# Mutating a minibinder against a PadR family regulator

The target is a PadR family transcriptional regulator from the Bacteroidota/Chlorobiota group.

Target sequence: MKGTFIGEFEELVLLSIAILEDNAYGVAIKEEIKKKAKRNPSIGALHSAFKRLEEKGFIKSHLGEQTPERGGRRKLYYSLTNAGIKALNRSRDLRNSMWDAIPQLILSPKK

Starting binder: LNVKLTDDMSKSEKMEAFFNALEQEAGEEEMKLVLENMEELDEVVEIFLKNPGDPEGSEKKAEEYFKDKPEFLKVIERAFKKLLQ

This is the structural model for those sequences.
């Protein structure tokens, strides 16, 4: 599997797209990262992440419908591909397996 | 921080300078316009990078390809004008 590793910020973007479901557009993604991860990503960071994730085949984009309420402007939406979903699951499963391997004594504050 | 464009800069460095200028120049509504047009952004910025000393001419050239996006192109033009000072 080529490009199976995802960076920490790329993972936040993928997670935000998953959380937003049918409403994953750029402003919403930026706000979701701000709310859930306490980070306010720059436009450049988002551009780089979207470009890399599309190149890896983990996301795709599409234009939403024109609506009179928006003056005819269309939102650009993102969705996870099957490969993107698999990459998220692998990242979670790897991290969980390492967490499960930690002896409980190590995680318990002493003294 | 304002980083001016120079001929010695790589394409990656020029893109970083552009995004820094954009972050400083764009208000909330302009940022939304950029986020709504992220699919076209690389192509538009490339037009401006081919003639960085003439952002107004580049904006007019970009209009030939992106006719229904005048507000978006003006945001990009303003960011490139910032890089000229």
């Amino acid at each position: 599997m080529k490009g199976t590793f995802i960076g920490e910020f790329e993972e936040l973007v993928l997670l935000s797209i998953a959380i937003l479901e049918d409403n994953a557009y750029g402003v919403a993604i930026k706000e979701e990262i701000k709310k859930k991860a306490k980070r306010n990503p720059s436009i450049g960071a988002l551009h780089s992440a979207f470009k890399r994730l599309e190149e890896k085949g983990f996301i795709k984009s599409h234009l939403g419908e024109q609506t009179p309420e928006r003056g005819g402007r269309r939102k650009l939406y993102y969705s996870l591909t099957n490969a993107g979903i698999k990459a998220l699951n692998r990242s979670r499963d790897l991290r969980n397996s390492m967490w499960d391997a930690i002896p409980q004594l190590i995680l318990s504050p002493k003294k | 921080l304002n980083v001016k464009l120079t001929d010695d800069m790589s394409k990656s460095e020029k893109m970083e300078a552009f995004f820094n200028a954009l972050e400083q120049e764009a208000g909330e509504e302009e940022m939304k316009l950029v986020l709504e047009n992220m699919e076209e952004l690389d192509e538009v910025v490339e037009i401006f990078l081919k003639n960085p000393g003439d952002p107004e001419g580049s904006e007019k050239k970009a209009e030939e390809y992106f006719k229904d996006k005048p507000e978006f192109l003006k945001v990009i033009e303003r960011a490139f004008k910032k890089l000229l000072q």

All structures and binding effects here are model predictions, not experimental findings.

## Glutamate 36 to aspartate, proline 55 to alanine

Binder Glu36, in helix 2, forms salt bridges with target Arg70 and Arg73; binder Pro55 has no steady contact. Per the prediction, these mutations boost binding, and this mutant becomes the template.

The shorter Asp36 gives up those bridges and only grazes the target, while Ala55 makes no lasting contact. Binder Met15 and Glu16 gain contacts with target His47, Gly44 and Ser48, which may help, though some packing is lost elsewhere.

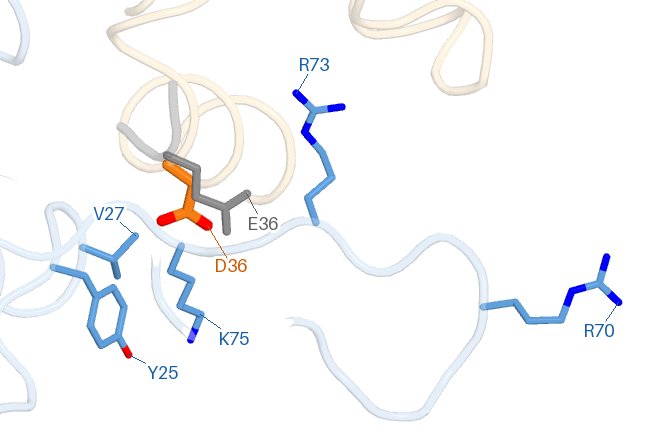
Glutamate 36 to aspartate near target Val27, Arg70 and Arg73, with the old side chain gray, the new orange and target residues blue. Here and below, any dashes link polar atoms that lie close in one sampled model; the discussion ignores those that don't recur across predictions.

## Glutamate 23 to threonine, lysine 32 to threonine

Binder Glu23, in helix 1, hydrogen-bonds to the backbone of target Ile43; binder Lys32 rests on target Val27. The modeled pair appears to impair binding severely.

Thr32 keeps its contact, but Thr23 is probably too short for the hydrogen bond. The template stays.

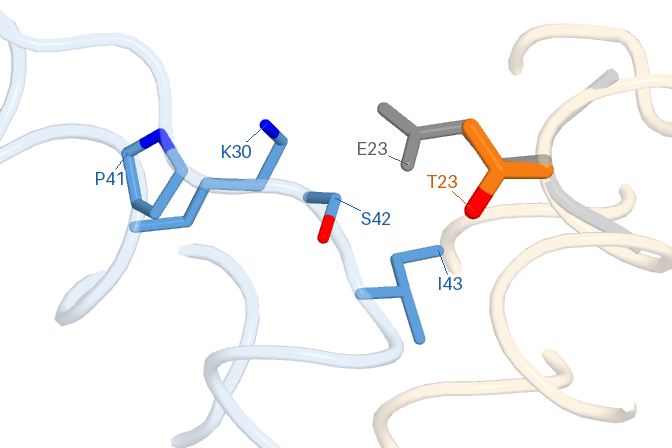
Glutamate 23 to threonine beside target Ser42 and Ile43.

## Glutamate 39 to isoleucine, phenylalanine 66 to tyrosine

Binder Glu39, in helix 3, hydrogen-bonds to target Ser61 and touches Leu76, near the like-charged Glu54. Binder Phe66 lies against target Arg73. Predicted binding deteriorates sharply versus the template.

Ile39 keeps only the leucine contact, and Tyr66 leaves the arginine. Either loss could outweigh removing the charge repulsion.

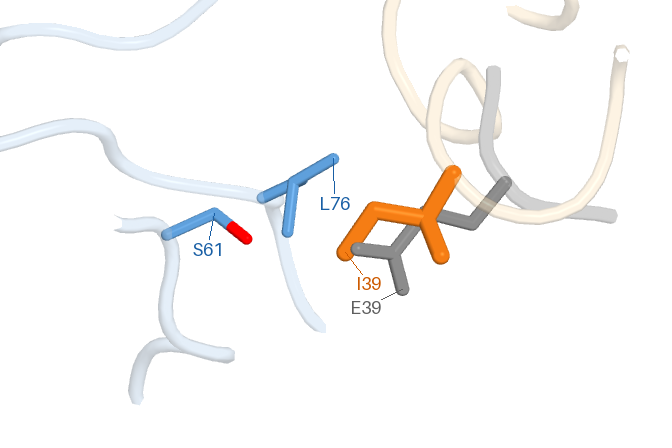
Glutamate 39 to isoleucine beside target Ser61 and Leu76.

## Methionine 31 to phenylalanine, glutamate 40 to leucine

Binder Met31 touches target Ile43, while binder Glu40 has no steady partner. With these mutations, the modeled complex seems much more loosely bound.

Phe31 adds target Lys30 and Leu40 gains nothing, but binder Met15 and Glu16 lose their contacts. The rigid ring may shift the fit.

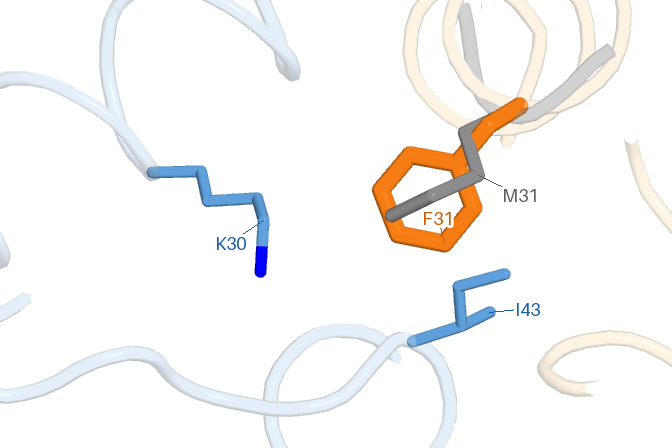
Methionine 31 to phenylalanine beside target Lys30 and Ile43.

## Phenylalanine 19 to histidine, asparagine 37 to glutamine

Binder Phe19 sits against target Ile43 and His47; binder Asn37, in a loop, hydrogen-bonds to target Arg73. This mutant looks like a step backward in predicted binding.

His19 hydrogen-bonds to target His47 but leaves Ile43, and Gln37 merely brushes the arginine. A polar ring may suit this patch less well.

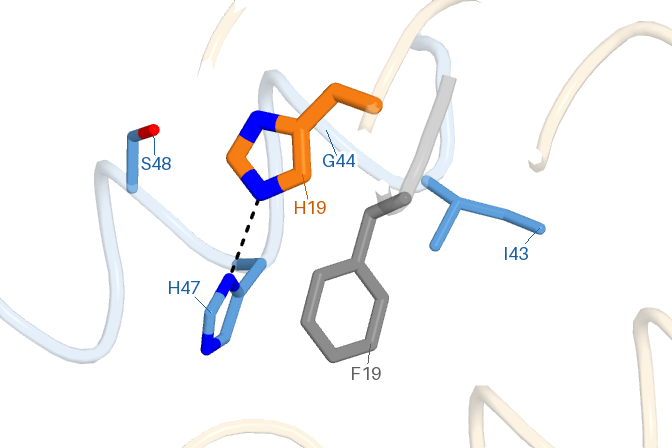
Phenylalanine 19 to histidine near target Ile43, Gly44 and His47.

## Glutamate 23 to methionine, glutamate 39 to methionine

Binder Glu23 and Glu39 hydrogen-bond to target Ile43 and Ser61, respectively. The calculation suggests that replacing both badly compromises binding.

Met23 still touches target Ile43, and Met39 spreads across target Glu54, Leu76 and Tyr78. Both hydrogen bonds vanish, and nonpolar contact apparently cannot compensate.

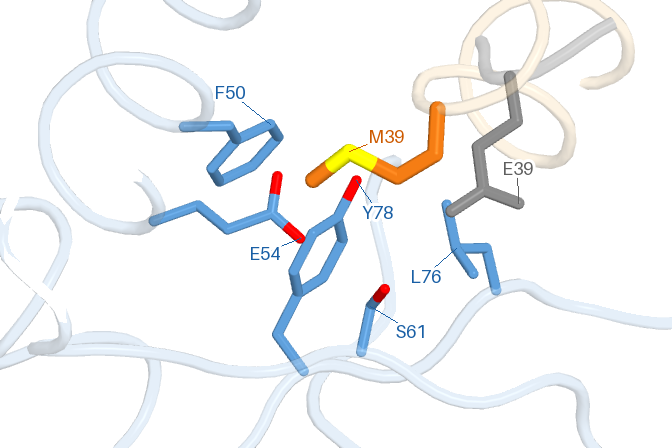
Glutamate 39 to methionine among target Glu54, Leu76 and Tyr78.

## Valine 34 to tryptophan, asparagine 37 to tryptophan

Binder Val34 nestles against target Ile43, and binder Asn37 hydrogen-bonds to target Arg73. In the model, the two tryptophans greatly impair binding.

Trp34 hardly reaches the isoleucine, and Trp37 leans on the arginine without the hydrogen bond. The rings may be too bulky here.

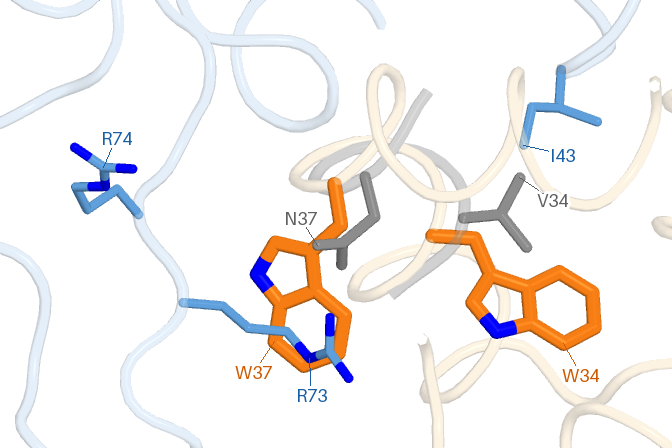
Valine 34 and asparagine 37 to tryptophan near target Ile43 and Arg73.

## Asparagine 37 to aspartate, valine 45 to phenylalanine

Binder Asn37 offers target Arg73 a neutral hydrogen bond; binder Val45 has no steady contact. Predicted binding improves, making this the new template.

Asp37 forms salt bridges with target Arg70 and Arg73, and binder Asp36 now hydrogen-bonds to the backbone of target Gly26 and Val27. Binder Glu39 loses its bond to target Ser61, so that bond seems dispensable. Charge pairing plausibly explains the gain, though Phe45, without steady contact, could contribute indirectly.

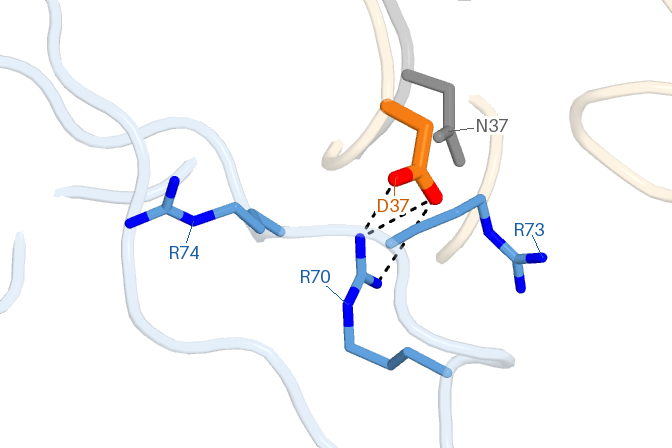
Asparagine 37 to aspartate beside target Arg70 and Arg73.

## Methionine 15 to valine, glutamate 23 to glutamine

Binder Met15 touches target His47, and binder Glu23 bonds to the backbone of target Ile43. With both mutations, the modeled complex seems about as tightly bound.

Val15 and Gln23 preserve these interactions, suggesting that position 23 needs the hydrogen bond more than the charge. The template is unchanged.

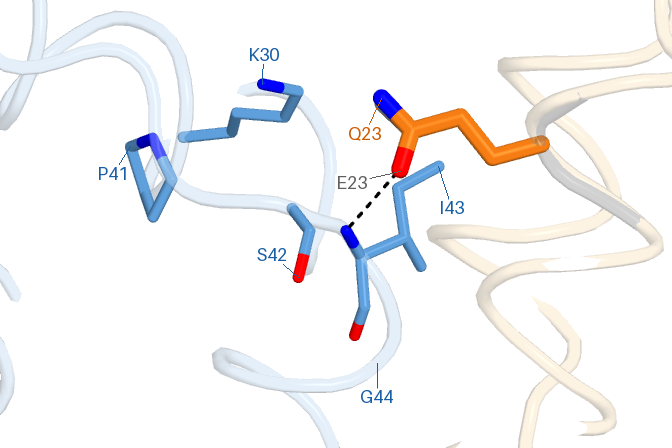
Glutamate 23 to glutamine beside target Ser42 and Ile43.

## Glutamate 23 to isoleucine, aspartate 36 to threonine

Binder Glu23 and Asp36 both hydrogen-bond to the target backbone, at Ile43 and at Gly26 and Val27, respectively. In prediction, this mutant looks like a major setback.

The model finds no reliable placement for the binder, so new contacts cannot be read. Losing both polar anchors is a possible cause.

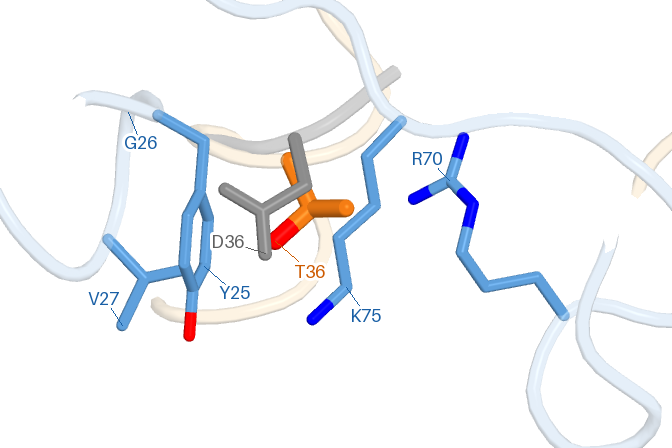
Aspartate 36 to threonine with target Gly26, Val27 and Lys75.

## Phenylalanine 19 to leucine, aspartate 37 to glutamine

Binder Phe19 covers target Ile43 and His47, while binder Asp37 pairs with target Arg70 and Arg73. Per the prediction, these mutations strongly compromise binding.

Leu19 keeps both neighbors. Gln37 reaches the backbone of target Arg74 but cannot form salt bridges, a likely cost.

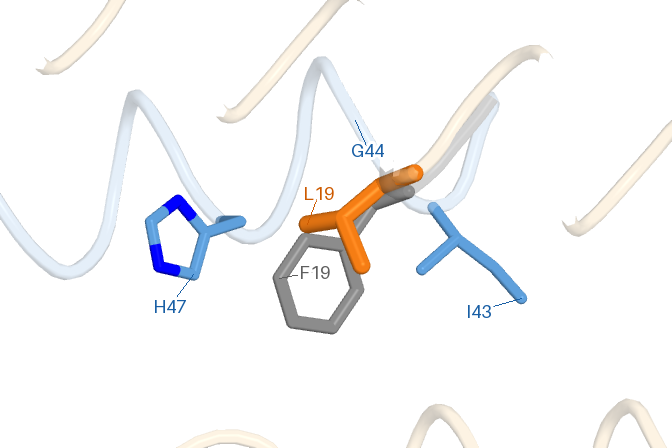
Phenylalanine 19 to leucine near target Ile43, Gly44 and His47.

## Glutamate 16 to leucine, aspartate 36 to methionine

Binder Glu16 touches target Gly44, and binder Asp36 bonds to target Gly26 and Val27. The modeled mutant appears to bind far more weakly.

Leu16 loses contact. Met36 keeps a backbone-to-backbone bond with target Leu76, but its side chain cannot replace aspartate's hydrogen bonds, which probably matters.

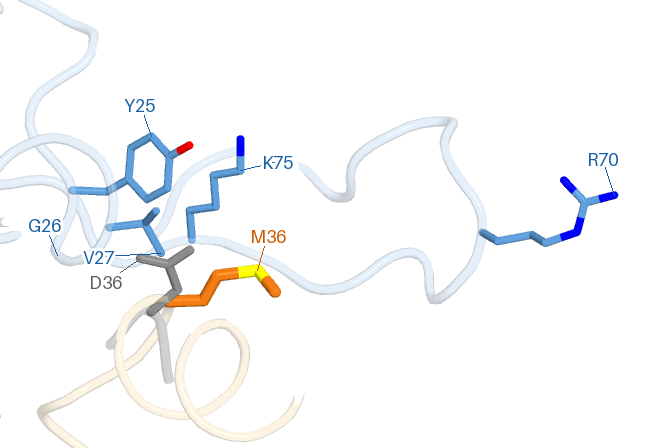
Aspartate 36 to methionine near target Gly26, Val27 and Lys75.

## Glutamate 23 to methionine, lysine 32 to glutamine

Binder Glu23 bonds to target Ile43, and binder Lys32 lies on target Val27. Computed binding falls steeply versus the template.

Both replacements still touch those partners, but Met23 lacks the hydrogen bond, again pointing to a need for a polar tip.

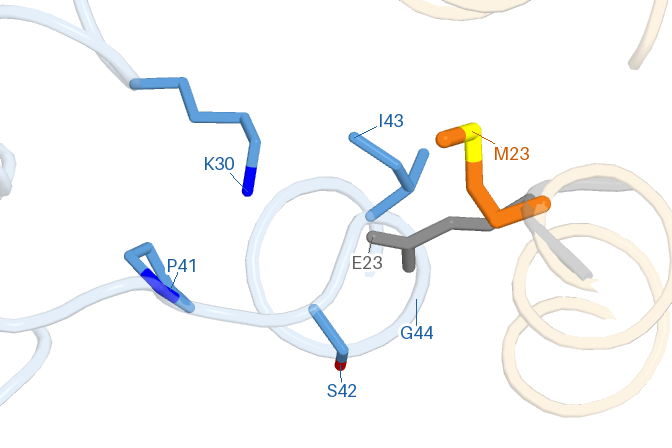
Glutamate 23 to methionine beside target Ser42 and Ile43.

## Valine 34 to isoleucine, lysine 69 to glutamate

Binder Val34 contacts target Ile43; binder Lys69, in a loop, sits near the like-charged target Arg73. With these mutations, the predicted complex seems about as stable.

Ile34 keeps the contact, while Glu69 only skims the arginine, perhaps too distant to benefit from its reversed charge. The template stays.

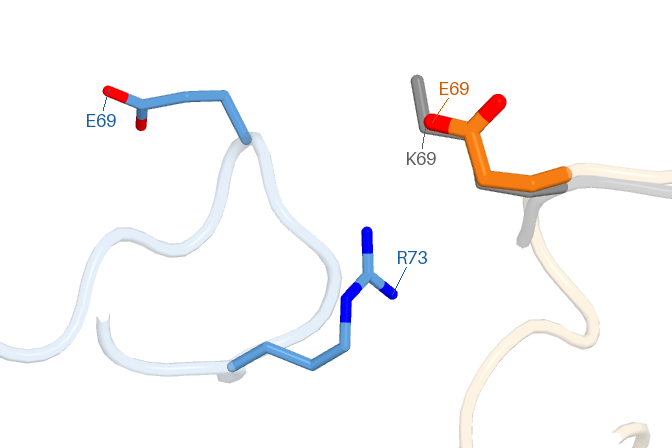
Binder lysine 69 to glutamate near target Glu69 and Arg73.

## Phenylalanine 19 to proline, valine 34 to proline

Binder Phe19 and Val34 both press on target Ile43 from helices. This mutant looks like a long step backward in modeled binding.

Pro19 stays in contact, but Pro34 does not. Proline lacks a backbone amide hydrogen and may distort both helices.

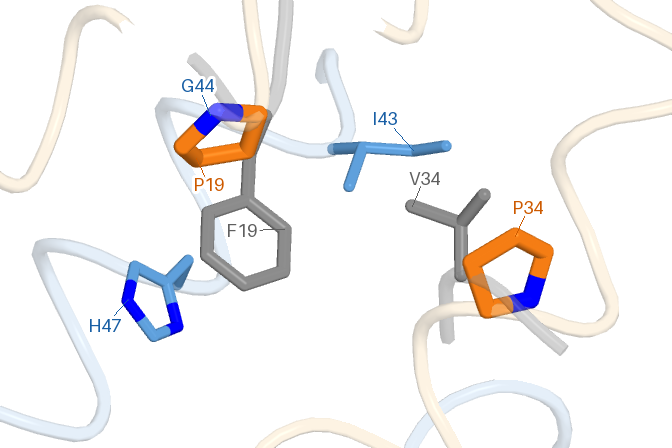
Phenylalanine 19 and valine 34 to proline near target Ile43 and His47.

## Phenylalanine 19 to histidine, aspartate 68 to glutamine

Binder Phe19 meets target Ile43 and His47; binder Asp68 forms a salt bridge with target Arg73. The calculation indicates heavily compromised binding.

His19 again leaves the isoleucine, and Gln68 loses the arginine. Both losses may count.

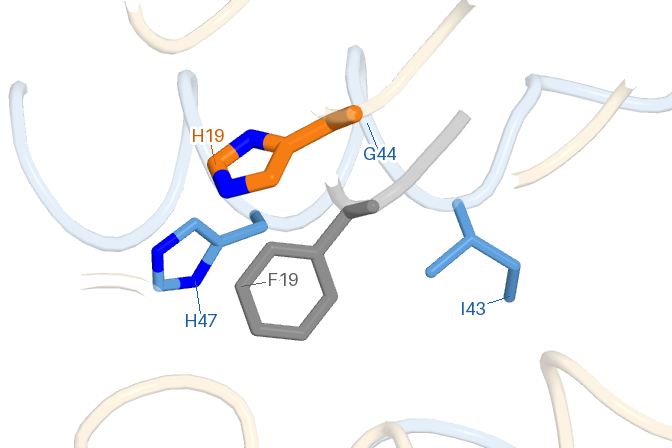
Phenylalanine 19 to histidine near target Ile43, Gly44 and His47.

## Glutamate 16 to isoleucine, lysine 69 to arginine

Binder Glu16 touches target Gly44, and binder Lys69 neighbors target Arg73. As modeled, the pair impairs binding substantially.

Ile16 adds target Ser48, while Arg69 retains the like charge. Binder Asp68 loses its salt bridge and Asp36 its bond to target Gly26, possibly explaining the drop.

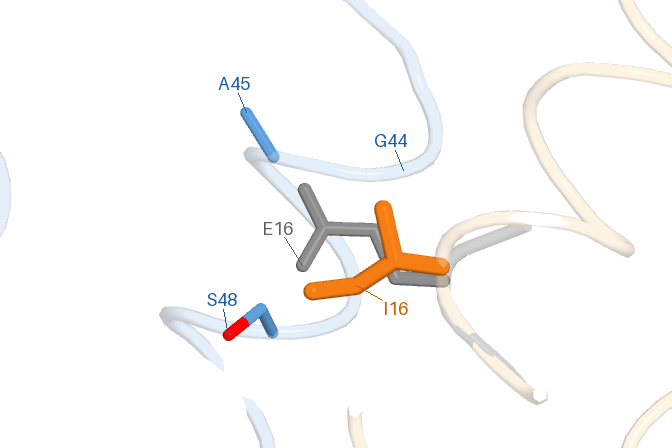
Glutamate 16 to isoleucine near target Gly44 and Ser48.

## Phenylalanine 19 to valine, leucine 33 to glutamate

Binder Phe19 rests on target Ile43 and His47; binder Leu33 just grazes target Arg73. Predicted binding declines sharply versus the template.

Glu33 gains salt bridges with target Arg70 and Arg73, and Val19 keeps its neighbors, but binder Asn20 loses hydrogen bonds to target Ser42 and Gly44. Added charge pairing may not offset a smaller side chain at 19.

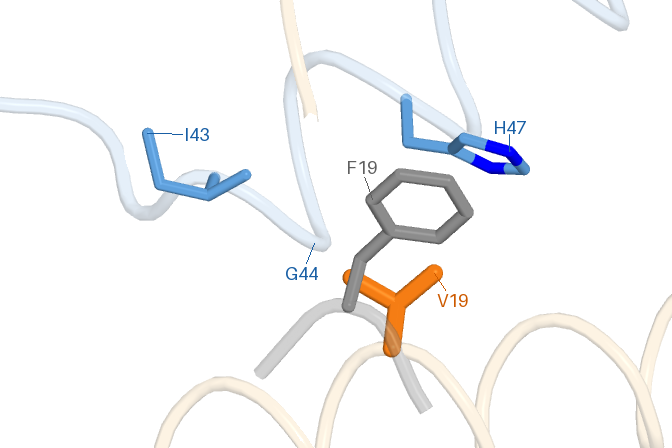
Phenylalanine 19 to valine near target Ile43, Gly44 and His47.

## The final design

The best design carries glutamate 36 to aspartate, asparagine 37 to aspartate, valine 45 to phenylalanine and proline 55 to alanine. It is predicted to bind far better than the start, with a confidently modeled interface.

Final binder: LNVKLTDDMSKSEKMEAFFNALEQEAGEEEMKLVLDDMEELDEVFEIFLKNPGDAEGSEKKAEEYFKDKPEFLKVIERAFKKLLQ

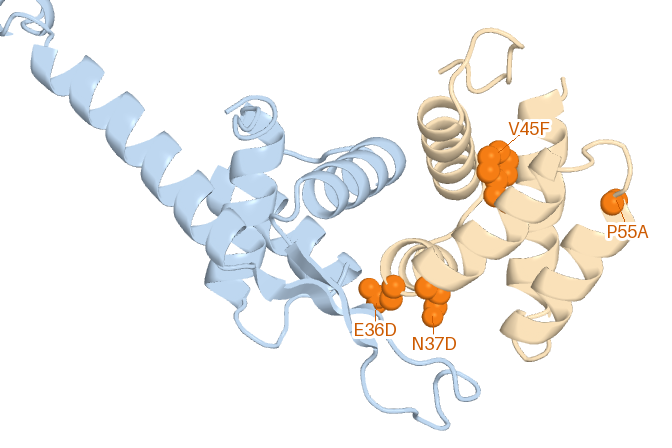
The final complex, with the target pale blue, the binder pale orange and mutated side chains as orange spheres.

## What the target wants

The predictions favor nonpolar side chains around target Ile43: phenylalanine at binder position 19, methionine at 31, valine or isoleucine at 34 and leucine at 35. They also favor hydrogen bonds to the target backbone, from glutamate or glutamine at 23 and aspartate at 36.

Binder Asp37 suits target Arg70 and Arg73, with binder Asp68 also pairing with Arg73. Binder Asn20 and Asp42, never mutated, add polar contacts with target Ser42, Gly44, His47 and Lys51.

The models disfavor replacing Phe19, removing the polar anchors or Asp37's charge, making Glu16 or Glu39 nonpolar, and putting proline or bulky rings at the helical contacts with target Ile43. Because the mutations came in pairs, each single-position preference remains an inference.